This walk-through follows a nanobody designed against an NAD-binding protein from Planctomycetota.

Target sequence: MGDPERPRPIRDSVRFLGSFVRRPARIGAVMPSSRFLADLLVGDLETLGDGDVVVEYGPGTGPMTRVIADRLPEGAEYLGIEIDDKFVNLLRNRFPRFRFVQGSAADVSEWLERFELGDAKRIISGIPFASLPAEVQTGIADGTKDALAADGEFRTFQYAHAYPLATARRFRSTMDVRFAHFERLGPVYRNVPPAYVLVYRH
Starting nanobody: EVQLVESGGGLVQAGGSLRLFCAASGFTVSDDILAWLRQAPGKRREWVALILPLGYTYYADSVKDRFTISRDNAKNTVSLQMNSLKPEDTAIYFCARMIGLLDFLWGQGTQVTVSS

The two are predicted to dock like this:
Amino acid sequence: MGDPERPRPIRDSVRFLGSFVRRPARIGAVMPSSRFLADLLVGDLETLGDGDVVVEYGPGTGPMTRVIADRLPEGAEYLGIEIDDKFVNLLRNRFPRFRFVQGSAADVSEWLERFELGDAKRIISGIPFASLPAEVQTGIADGTKDALAADGEFRTFQYAHAYPLATARRFRSTMDVRFAHFERLGPVYRNVPPAYVLVYRH
Amino acid sequence: EVQLVESGGGLVQAGGSLRLFCAASGFTVSDDILAWLRQAPGKRREWVALILPLGYTYYADSVKDRFTISRDNAKNTVSLQMNSLKPEDTAIYFCARMIGLLDFLWGQGTQVTVSS
């Protein structure tokens, strides 16, 4: 039967996003231009130690997950949160040492607690927030604030062409009231399309 | 339901031209990043052209200055004009929608064969 703790409004909005990815057999990463953005977005993970937690929102087919796997120190923990069950199955097969859940990024703290993980030292998002409804953005922002360790950072992206648009500005305003520190990296012109990496810290 | 249906492929002589078309449904092409991908026999799928909501375009180095991506917002279609075609352009061409960082949703594809 259904998950008894599933939050309906956020899950309904995320389910709408998930309906755009109902056909995973015709979905996948296309290299090489996106490597430069993935490299900057993941950043360095070398300072992480045993028990430190990295969370990935929306891994999809795992292009960013591969970069994380290449950089994640041996004793650090990983949790991937993906709404599409078919992507979860693909990711588990491709990265058997990593943990993946089917669920909403807005519930990140609940997933961390279920796996007996601490607050995240890194949360890395490949979700194109500018295209999500405002209430979904707010839910993920709140969940991220609650789940992020005091010295952690949340890393996401916005495409340069969308950066001045109302939806992208709304996302940044939502984050600015929740996090004390913000850094914009890039744009990564080698990426197509060019994109900024946005870094948020308490 | 999101669908992307490609057409316009065929056999063409090297140095010739071909125009591919993509009919999109279930979303609005003007609001998303659309792409053409291709897959040659025995090779990985690669992107060749992108078009962004504000009309910015990007091209892979191998097709730059020969291919032109465009869209018709009224018809909800995307097209790819391919000029100065080479045998190495032989591939199945896919219309695609960018759905996340590094990830695409694509259609069934249309075959382009360039004879020498």
């Amino acid at each position: 039967m259904g998950d008894p703790e599933r939050p309906r409004p956020i899950r309904d909005s995320v389910r709408f996003l998930g309906s755009f990815v109902r056909r995973p057999a015709r979905i996948g990463a296309v290299m090489p231009s996106s490597r430069f953005l993935a490299d900057l977005l993941v950043g360095d993970l070398e300072t992480l130690g045993d028990g430190d937690v990295v969370v990935e929102y929306g891994p999809g087919t795992g292009p960013m997950t591969r970069v994380i796997a290449d950089r994640l120190p041996e004793g650090a923990e990983y949790l991937g949160i993906e709404i599409d069950d078919k992507f979860v199955n693909l990711l588990r097969n491709r990265f058997p040492r990593f943990r993946f859940v089917q669920g909403s990024a807005a519930d990140v703290s609940e997933w961390l607690e279920r796996f007996e993980l601490g607050d995240a030292k890194r949360i890395i998002s490949g979700i194109p927030f500018a295209s999500l409804p405002a209430e979904v953005q707010t839910g993920i922002a709140d969940g991220t604030k609650d789940a992020l360790a005091a010295d952690g950072e949340f890393r996401t992206f916005q495409y340069a062409h969308a950066y001045p648009l109302a939806t992208a500005r709304r996302f940044r305003s939502t984050m600015d009231v929740r996090f004390a520190h913000f850094e914009r990296l890039g744009p990564v012109y080698r990426n197509v399309p060019p994109a900024y990496v946005l870094v948020y810290r308490h | 339901e999101v669908q992307l249906v490609e057409s316009g492929g065929g056999l063409v002589q090297a140095g010739g031209s071909l125009r591919l078309f993509c009919a999109a449904s279930g979303f609005t092409v003007s609001d998303d990043i659309l792409a053409w991908l291709r897959q040659a026999p025995g090779k990985r799928r690669e992107w060749v052209a992108l078009i962004l909501p504000l009309g910015y375009t990007y091209y892979a180095d191998s097709v730059k200055d020969r291919f032109t991506i465009s869209r018709d917002n009224a018809k909800n279609t995307v097209s790819l004009q391919m000029n100065s075609l080479k045998p190495e352009d032989t591939a199945i061409y896919f219309c695609a929608r960018m759905i996340g960082l590094l990830d695409f949703l694509w259609g069934q594809g249309t075959q382009v064969t360039v004879s020498s």

Every structure and every outcome described here was computed, and none has been checked by experiment.

The first mutant carried three mutations: F27L, L102M and L105I, counting residues straight along the nanobody chain. Following F27L, L102M and L105I, this binder was predicted to bind the target about as strongly as before. F27, in CDR1, had no steady contact with the target, and neither did L27. In CDR3, L102 had packed against the target's S34 and P63; M102 packed against M31 and S34 and formed a backbone-to-backbone hydrogen bond with V30. L105 had only brushed F20 and R26, whereas I105 packed against I27. Elsewhere, the binder's R97 lost its packing on the target's F20. All three swaps kept a nonpolar side chain, which probably explains the small net effect. The starting design remained the parent.

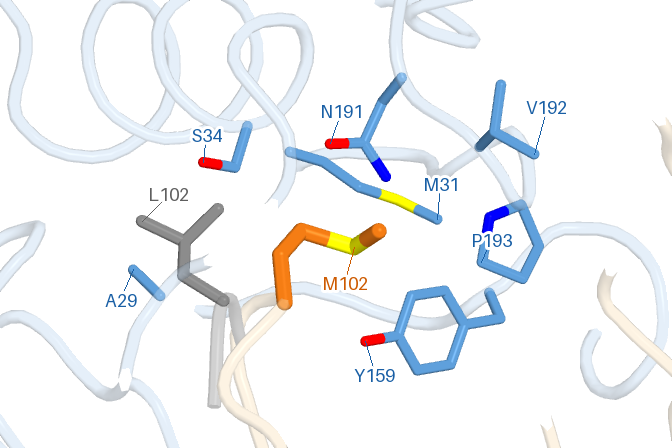
L102M in the binder, with the old side chain in gray, the new one in orange and target residues, including M31, S34 and V192, in blue. These views use one predicted model apiece and draw its polar contacts as dashes; some don't hold up in repeat predictions, and the text doesn't count them.

The second mutant tested D103L alone, in the middle of CDR3. Scoring D103L suggested poorer binding to the target. In the parent, the side chain of D103 hydrogen-bonded to the target's backbone at A29 and T61 and to the side chain of T61, and it also packed against T61. The model placed L103 without confidence, so its contacts could not be compared. The likely reason for the drop is that leucine's side chain cannot form hydrogen bonds, leaving the polar groups around T61 without their partner. The mutation was dropped.

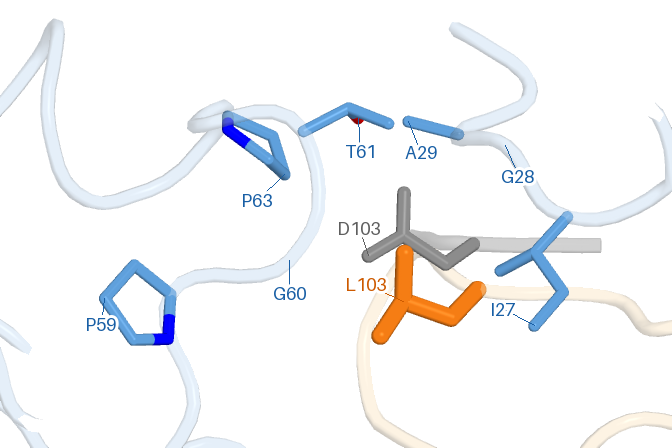
D103L in the binder, shown with target residues including A29, G60 and T61.

The third mutant returned to the same position with D103F. What D103F produced, where the target is concerned, was predicted to be weaker binding. The parent's D103 had the same hydrogen bonds to A29 and T61 as before, and F103, like L103, was not placed reliably. Phenylalanine is larger and aromatic, but it too lacks a side-chain hydrogen-bonding group, so the same inference covers both mutants. The parent stayed unchanged.

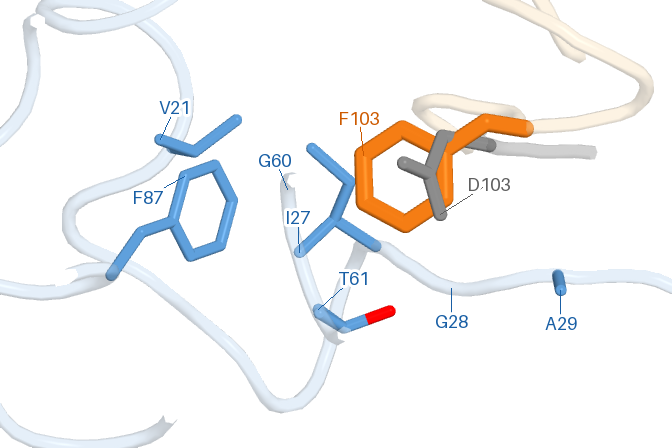
D103F in the binder, shown with target residues including A29, G60 and T61.

The fourth mutant paired I33M in CDR1 with Y56F in CDR2. I33M and Y56F within the binding region of the binder were predicted to favor binding to the target. I33 had packed against the target's Y159 and P193, while M33 kept only Y159. At position 56, both tyrosine and phenylalanine packed against H161, so losing the hydroxyl cost no listed contact. The binder's I99 also gained packing on the target's F87. These changes are too modest to explain the gain, and the pair cannot be separated. Both mutations were carried into the new parent.

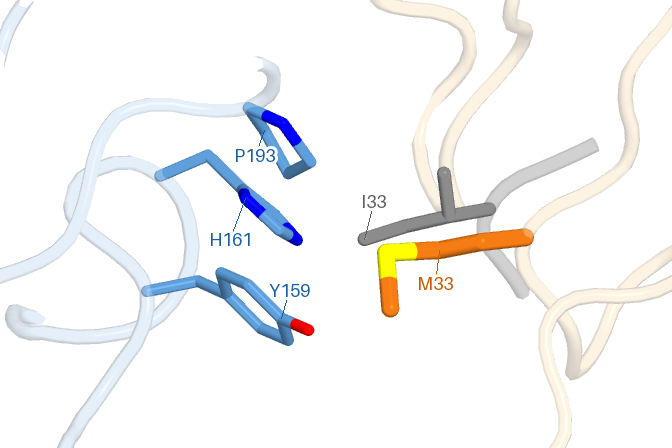
I33M in the binder, shown with the target's Y159, H161 and P193.

The fifth mutant combined Y58R in CDR2 with L102M in CDR3. Binding after Y58R and L102M was predicted to be weaker. Y58 had packed against V192, P193 and P194 on a target loop; R58 made only slight contact with P194. M102, by contrast, kept L102's packing on S34 and P63 and added A38. The contacts therefore point towards Y58R, perhaps because a charged arginine suits this largely nonpolar patch less well than an aromatic ring, but the mutant does not isolate it. Neither mutation was kept.

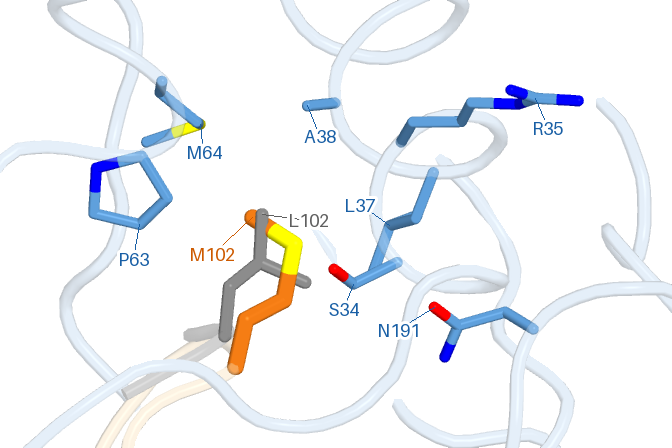
L102M in the binder, shown with target residues including S34, A38 and P63.

The sixth mutant brought together L54G in CDR2 with G100I and L102D in CDR3. Following L54G, G100I and L102D, this binder was predicted to bind the target far more strongly. L54 had packed against the target's L165, and G54 barely reached it. I100 packed against G58, G126 and I127, where G100 had only grazed Y159. L102 had packed against S34 and P63; D102 still packed against S34, but also hydrogen-bonded to it and formed a backbone-to-backbone hydrogen bond with V30. Beyond the mutated positions, D32 gained a hydrogen bond to S131, Y58 gained one to H161, and L52 gained packing on Y159. A polar aspartate beside a serine is a plausible contributor, though credit cannot be divided among the three. All three joined the parent.

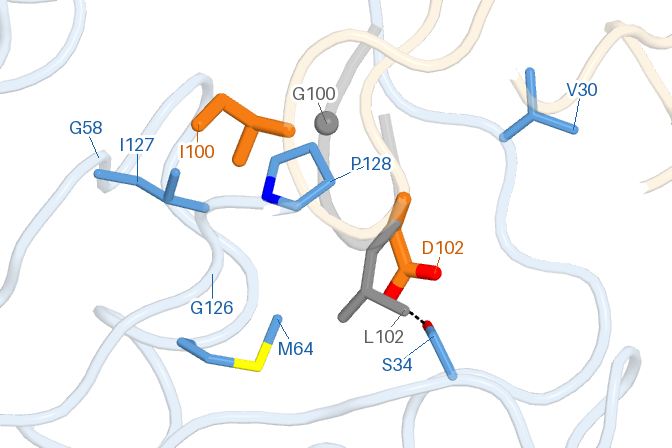
L102D and G100I in the binder, shown with target residues including V30, S34, G58 and G126.

The seventh mutant carried D32G in CDR1 and D102T and F104Y in CDR3. Scoring D32G, D102T and F104Y suggested much poorer binding to the target. G32 had no steady target contact, so D32's hydrogen bond to S131 was gone. T102 packed against S34 and P63 but lost D102's hydrogen bonds to S34 and V30. Y104 kept the backbone-to-backbone bond with G28 and the packing on V30, and added M31. Elsewhere, L52 lost its packing on Y159 and H161, and I100 lost I127. The loss of polar contacts at 32 and 102 fits the result, although the three mutations were not tested separately. The parent stood.

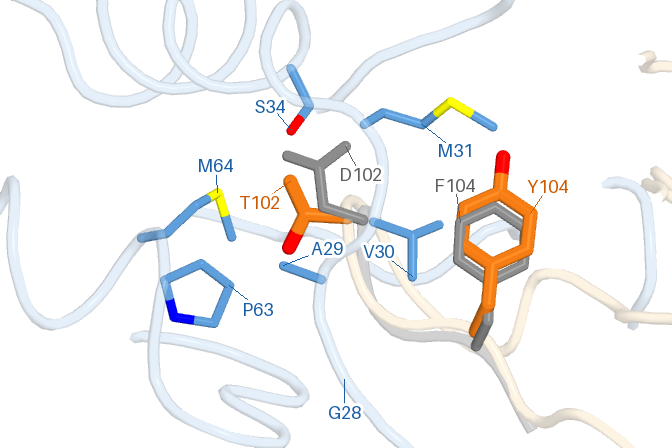
D102T and F104Y in the binder, shown with target residues including G28, V30, M31 and S34.

The eighth mutant changed two CDR2 residues, P53W and F56S. What P53W and F56S produced, where the target is concerned, was predicted to be far weaker binding. P53 had only skimmed the target's A162 and L165, while F56 had packed against H161. Neither W53 nor S56 was placed with confidence. Serine is too small to replace an aromatic ring against H161, which may account for part of the loss; the share due to tryptophan is unknown. Both were discarded.

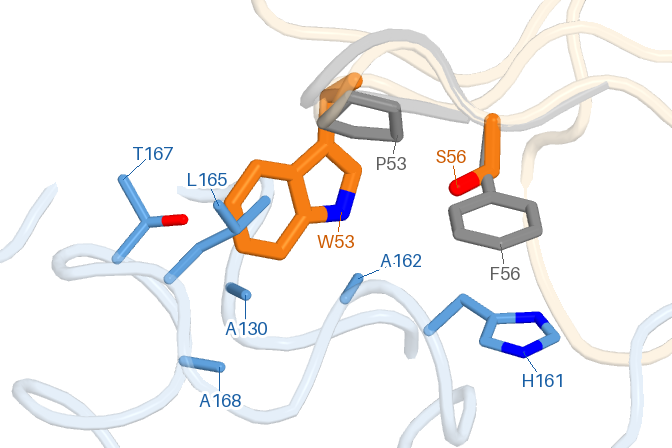
P53W and F56S in the binder, laid onto the earlier design's pose, with target residues including H161, A162 and L165.

The ninth mutant joined L50I and F56Q in CDR2 with D102M in CDR3. L50I, F56Q and D102M within the binding region of the binder were predicted to disfavor binding to the target strongly. I50 kept L50's packing on V192 and P193 and added M31. Q56 still packed against H161, though without an aromatic ring. M102 packed against S34, A38, P63 and M64, but D102's hydrogen bonds to S34 and V30 disappeared. I100 also lost I127. More nonpolar contact at 102 evidently did not rescue this combination; the loss of polar bonding there may have mattered, but no single mutation can be blamed. The parent was retained.

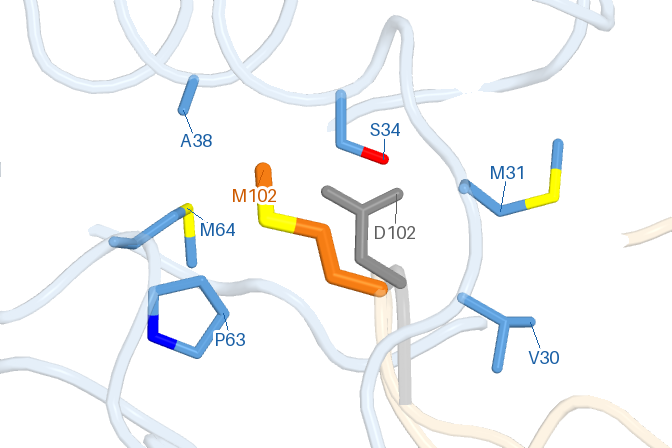
D102M in the binder, shown with target residues including V30, S34, A38 and M64.

The tenth mutant paired P53R in CDR2 with D103F in CDR3. Binding after P53R and D103F was predicted to be far weaker. P53 had only light contact with A162 and L165, whereas D103 held its hydrogen bonds to A29 and T61. Neither new side chain had a trustworthy position. D103F had already been unfavorable alone in the starting design, so losing the aspartate's hydrogen bonds probably contributed again; the effect of R53 remains unresolved. Neither mutation advanced.

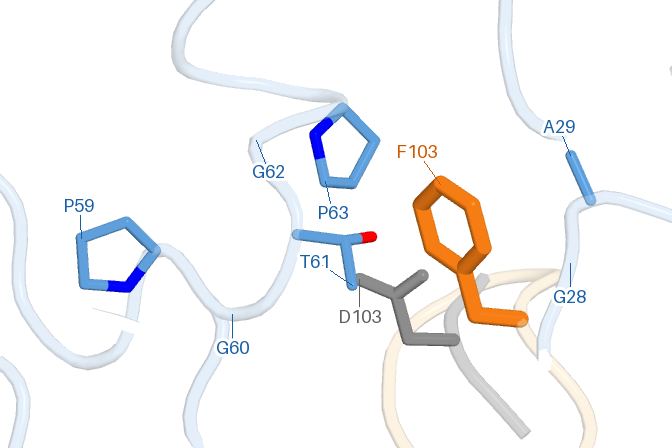
D103F in the binder, shown with target residues including A29, G60 and T61.

The eleventh mutant made one change, D103N. Following D103N, this binder was predicted to bind the target more strongly. N103's side chain kept the hydrogen bonds to the backbone and side chain of T61, along with the packing there, but lost the one to A29's backbone. L52 also lost its packing on H161. Asparagine is close to aspartate in size and still polar, which fits the surviving contacts at T61. The contacts do not explain why it did better than aspartate. N103 entered the parent.

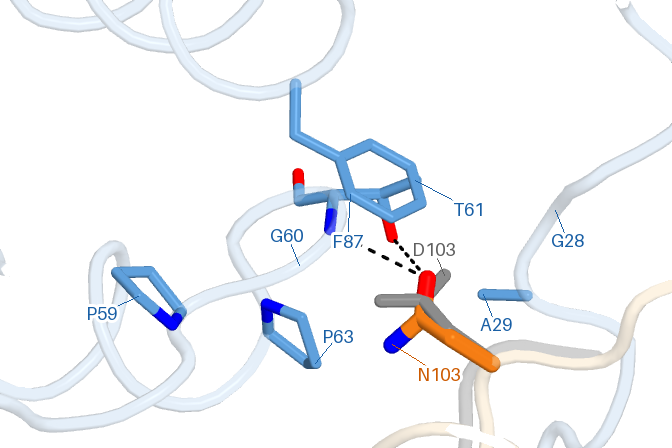
D103N in the binder, shown with target residues including A29, G60 and T61.

The twelfth mutant combined F56Y in CDR2 with L105R in CDR3. Scoring F56Y and L105R suggested essentially unchanged binding to the target. Y56 packed against H161 just as F56 had. L105 had packed against F20 and I27, while R105 made only light contact with R26 and I27. L52 regained its packing on H161. Keeping an aromatic ring at 56 may explain the tolerance there, and position 105 seemed to matter little. The parent did not change.

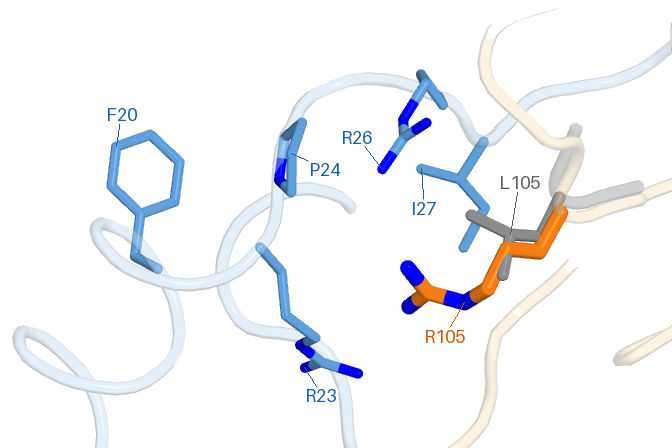
L105R in the binder, shown with target residues including F20, R26 and I27.

The thirteenth mutant altered three neighbors in CDR3: I99L, I100A and D102G. What I99L, I100A and D102G produced, where the target is concerned, was predicted to be weaker binding. I99 had packed against F20, I27 and F87, and L99 kept only I27. A100 just brushed G58, G126 and P128, where I100 had packed against G58. G102 merely skirted S34 and nearby residues, having lost D102's hydrogen bond to S34 and its packing on M31 and S34. Smaller side chains at 100 and 102 left less to hold the target, a reasonable but undivided explanation. The parent survived.

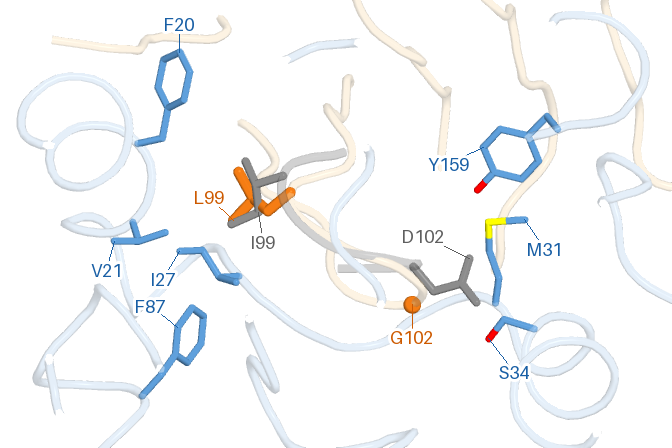
D102G and I99L in the binder, shown with target residues including F20, I27, S34 and F87.

The fourteenth mutant isolated F56W. F56W within the binding region of the binder was predicted to have a neutral influence on binding to the target. Both F56 and W56 packed against the target's H161. The shared aromatic character probably explains the match, and the larger ring brought no gain. F56 stayed in the parent.

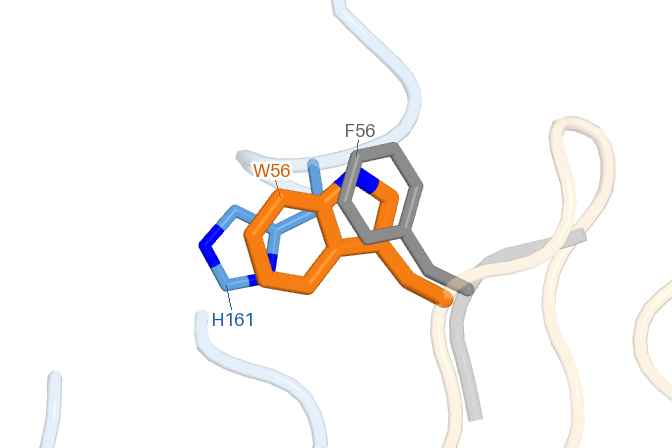
F56W in the binder, shown with the target's H161.

The fifteenth mutant paired I99V with D102E, both in CDR3. Binding after I99V and D102E was predicted to be weaker. V99 only touched I27 and P128 lightly, giving up I99's packing on F20, I27 and F87. E102 kept the negative charge but moved its contacts to S33, with a side-chain hydrogen bond to that residue's backbone, in place of D102's contacts with M31 and S34. N103 gained packing on G28. Valine's smaller size and glutamate's extra length are both plausible causes, and the pair leaves them tangled. Neither was adopted.

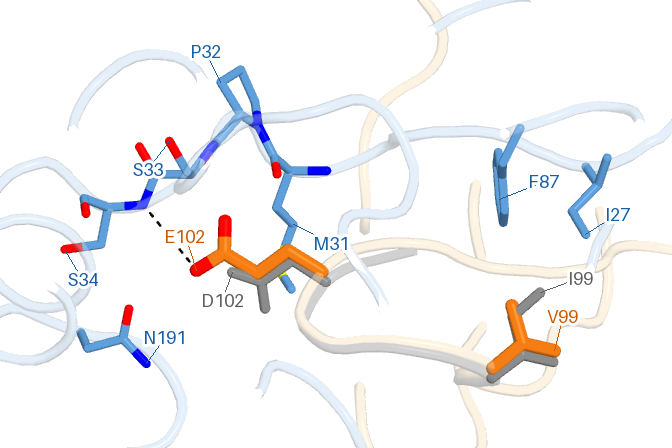
D102E and I99V in the binder, shown with target residues including I27, M31, S33 and S34.

The sixteenth mutant joined I100A and L105K in CDR3. Following I100A and L105K, this binder was predicted to bind the target about as strongly as before. A100 again only grazed G58, G126 and P128. K105 kept packing on I27, lost F20 and formed a salt bridge with the target's D84. L101 gained M64, D102 gained a hydrogen bond to V30's backbone, and N103 gained packing on G60. The new salt bridge may have offset the contacts lost at 100 and 105. The parent remained in place.

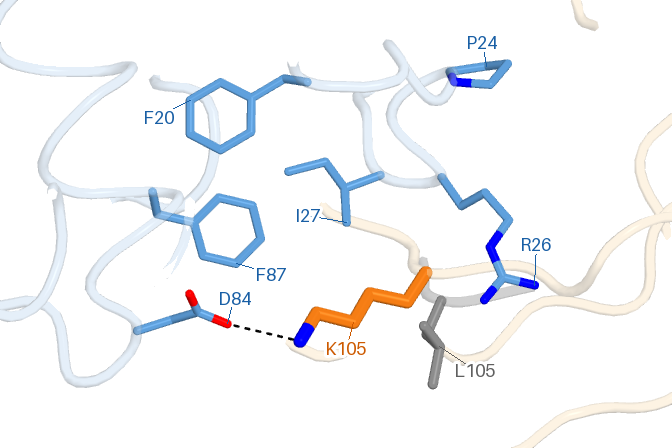
L105K in the binder, shown with target residues including F20, I27 and D84.

The seventeenth mutant combined L52Y in CDR2 with R97M and I99V in CDR3. Scoring L52Y, R97M and I99V suggested much poorer binding to the target. L52 had packed against Y159 and P193, R97 had lightly touched F16 and F20, and I99 had packed against F20, I27 and F87. None of the replacements was placed confidently. Tyrosine's greater bulk at 52 could have been a problem, but the contacts cannot settle which mutation did the damage. The parent was left as it was.

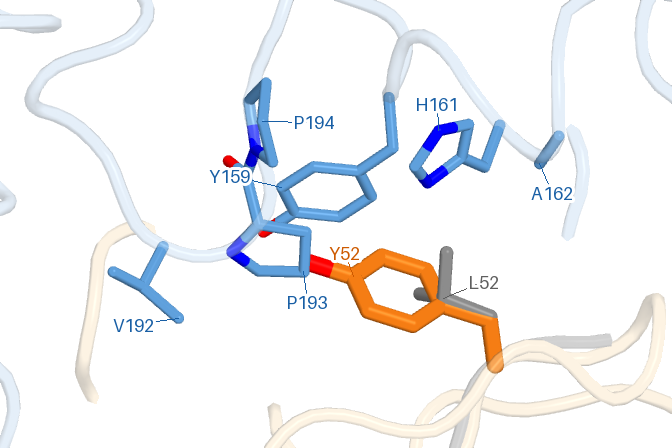
L52Y in the binder, laid onto the earlier design's pose, with target residues including Y159, H161 and P193.

The best design overall was therefore the D103N mutant, which also carried I33M, Y56F, L54G, G100I and L102D. It was predicted to bind far more strongly than the starting nanobody.

Final nanobody: EVQLVESGGGLVQAGGSLRLFCAASGFTVSDDMLAWLRQAPGKRREWVALILPGGFTYYADSVKDRFTISRDNAKNTVSLQMNSLKPEDTAIYFCARMIILDNFLWGQGTQVTVSS

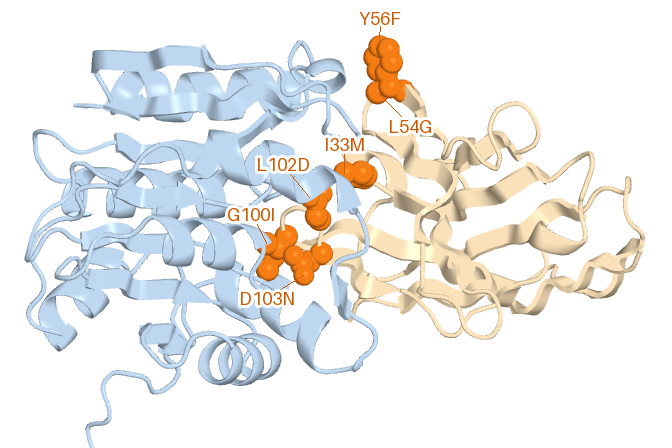
The whole final complex, with the target in pale blue, the binder in pale orange and the side chains that differ from the start as orange spheres.

For this target, the predictions favor a CDR3 that mixes polar and nonpolar contacts. Position 103 gave the clearest lesson: it wants a compact polar side chain that can hydrogen-bond to T61. Asparagine did better than aspartate, while leucine and phenylalanine each did worse alone. At 102, aspartate beside S34 looks best, since threonine, methionine, glycine and glutamate all appeared in weaker mutants once it was in place, but always alongside other mutations. Isoleucine at 99 suits the nonpolar pocket of F20, I27 and F87; leucine and valine there came only in weaker combinations.

In CDR2, position 56 wants an aromatic ring against H161. Phenylalanine, tyrosine and tryptophan scored alike in the later design, whereas serine and glutamine appeared in much weaker mutants. Tyrosine at 58 and leucine at 52 are worth keeping for their contacts with the target's Y159, H161 and 192–194 loop, though their replacements were never tested alone. The same caution applies to D32, which reaches S131, and to P53, where both tryptophan and arginine came in poor combinations.

Position 105 is the place for freedom: leucine, isoleucine, arginine and lysine were all tolerated. Position 100 may be flexible too, since alanine was tolerated there alongside L105K. What to avoid most is a nonpolar side chain at 103, followed, with less certainty, by losing the aromatic ring at 56 or the aspartate at 102.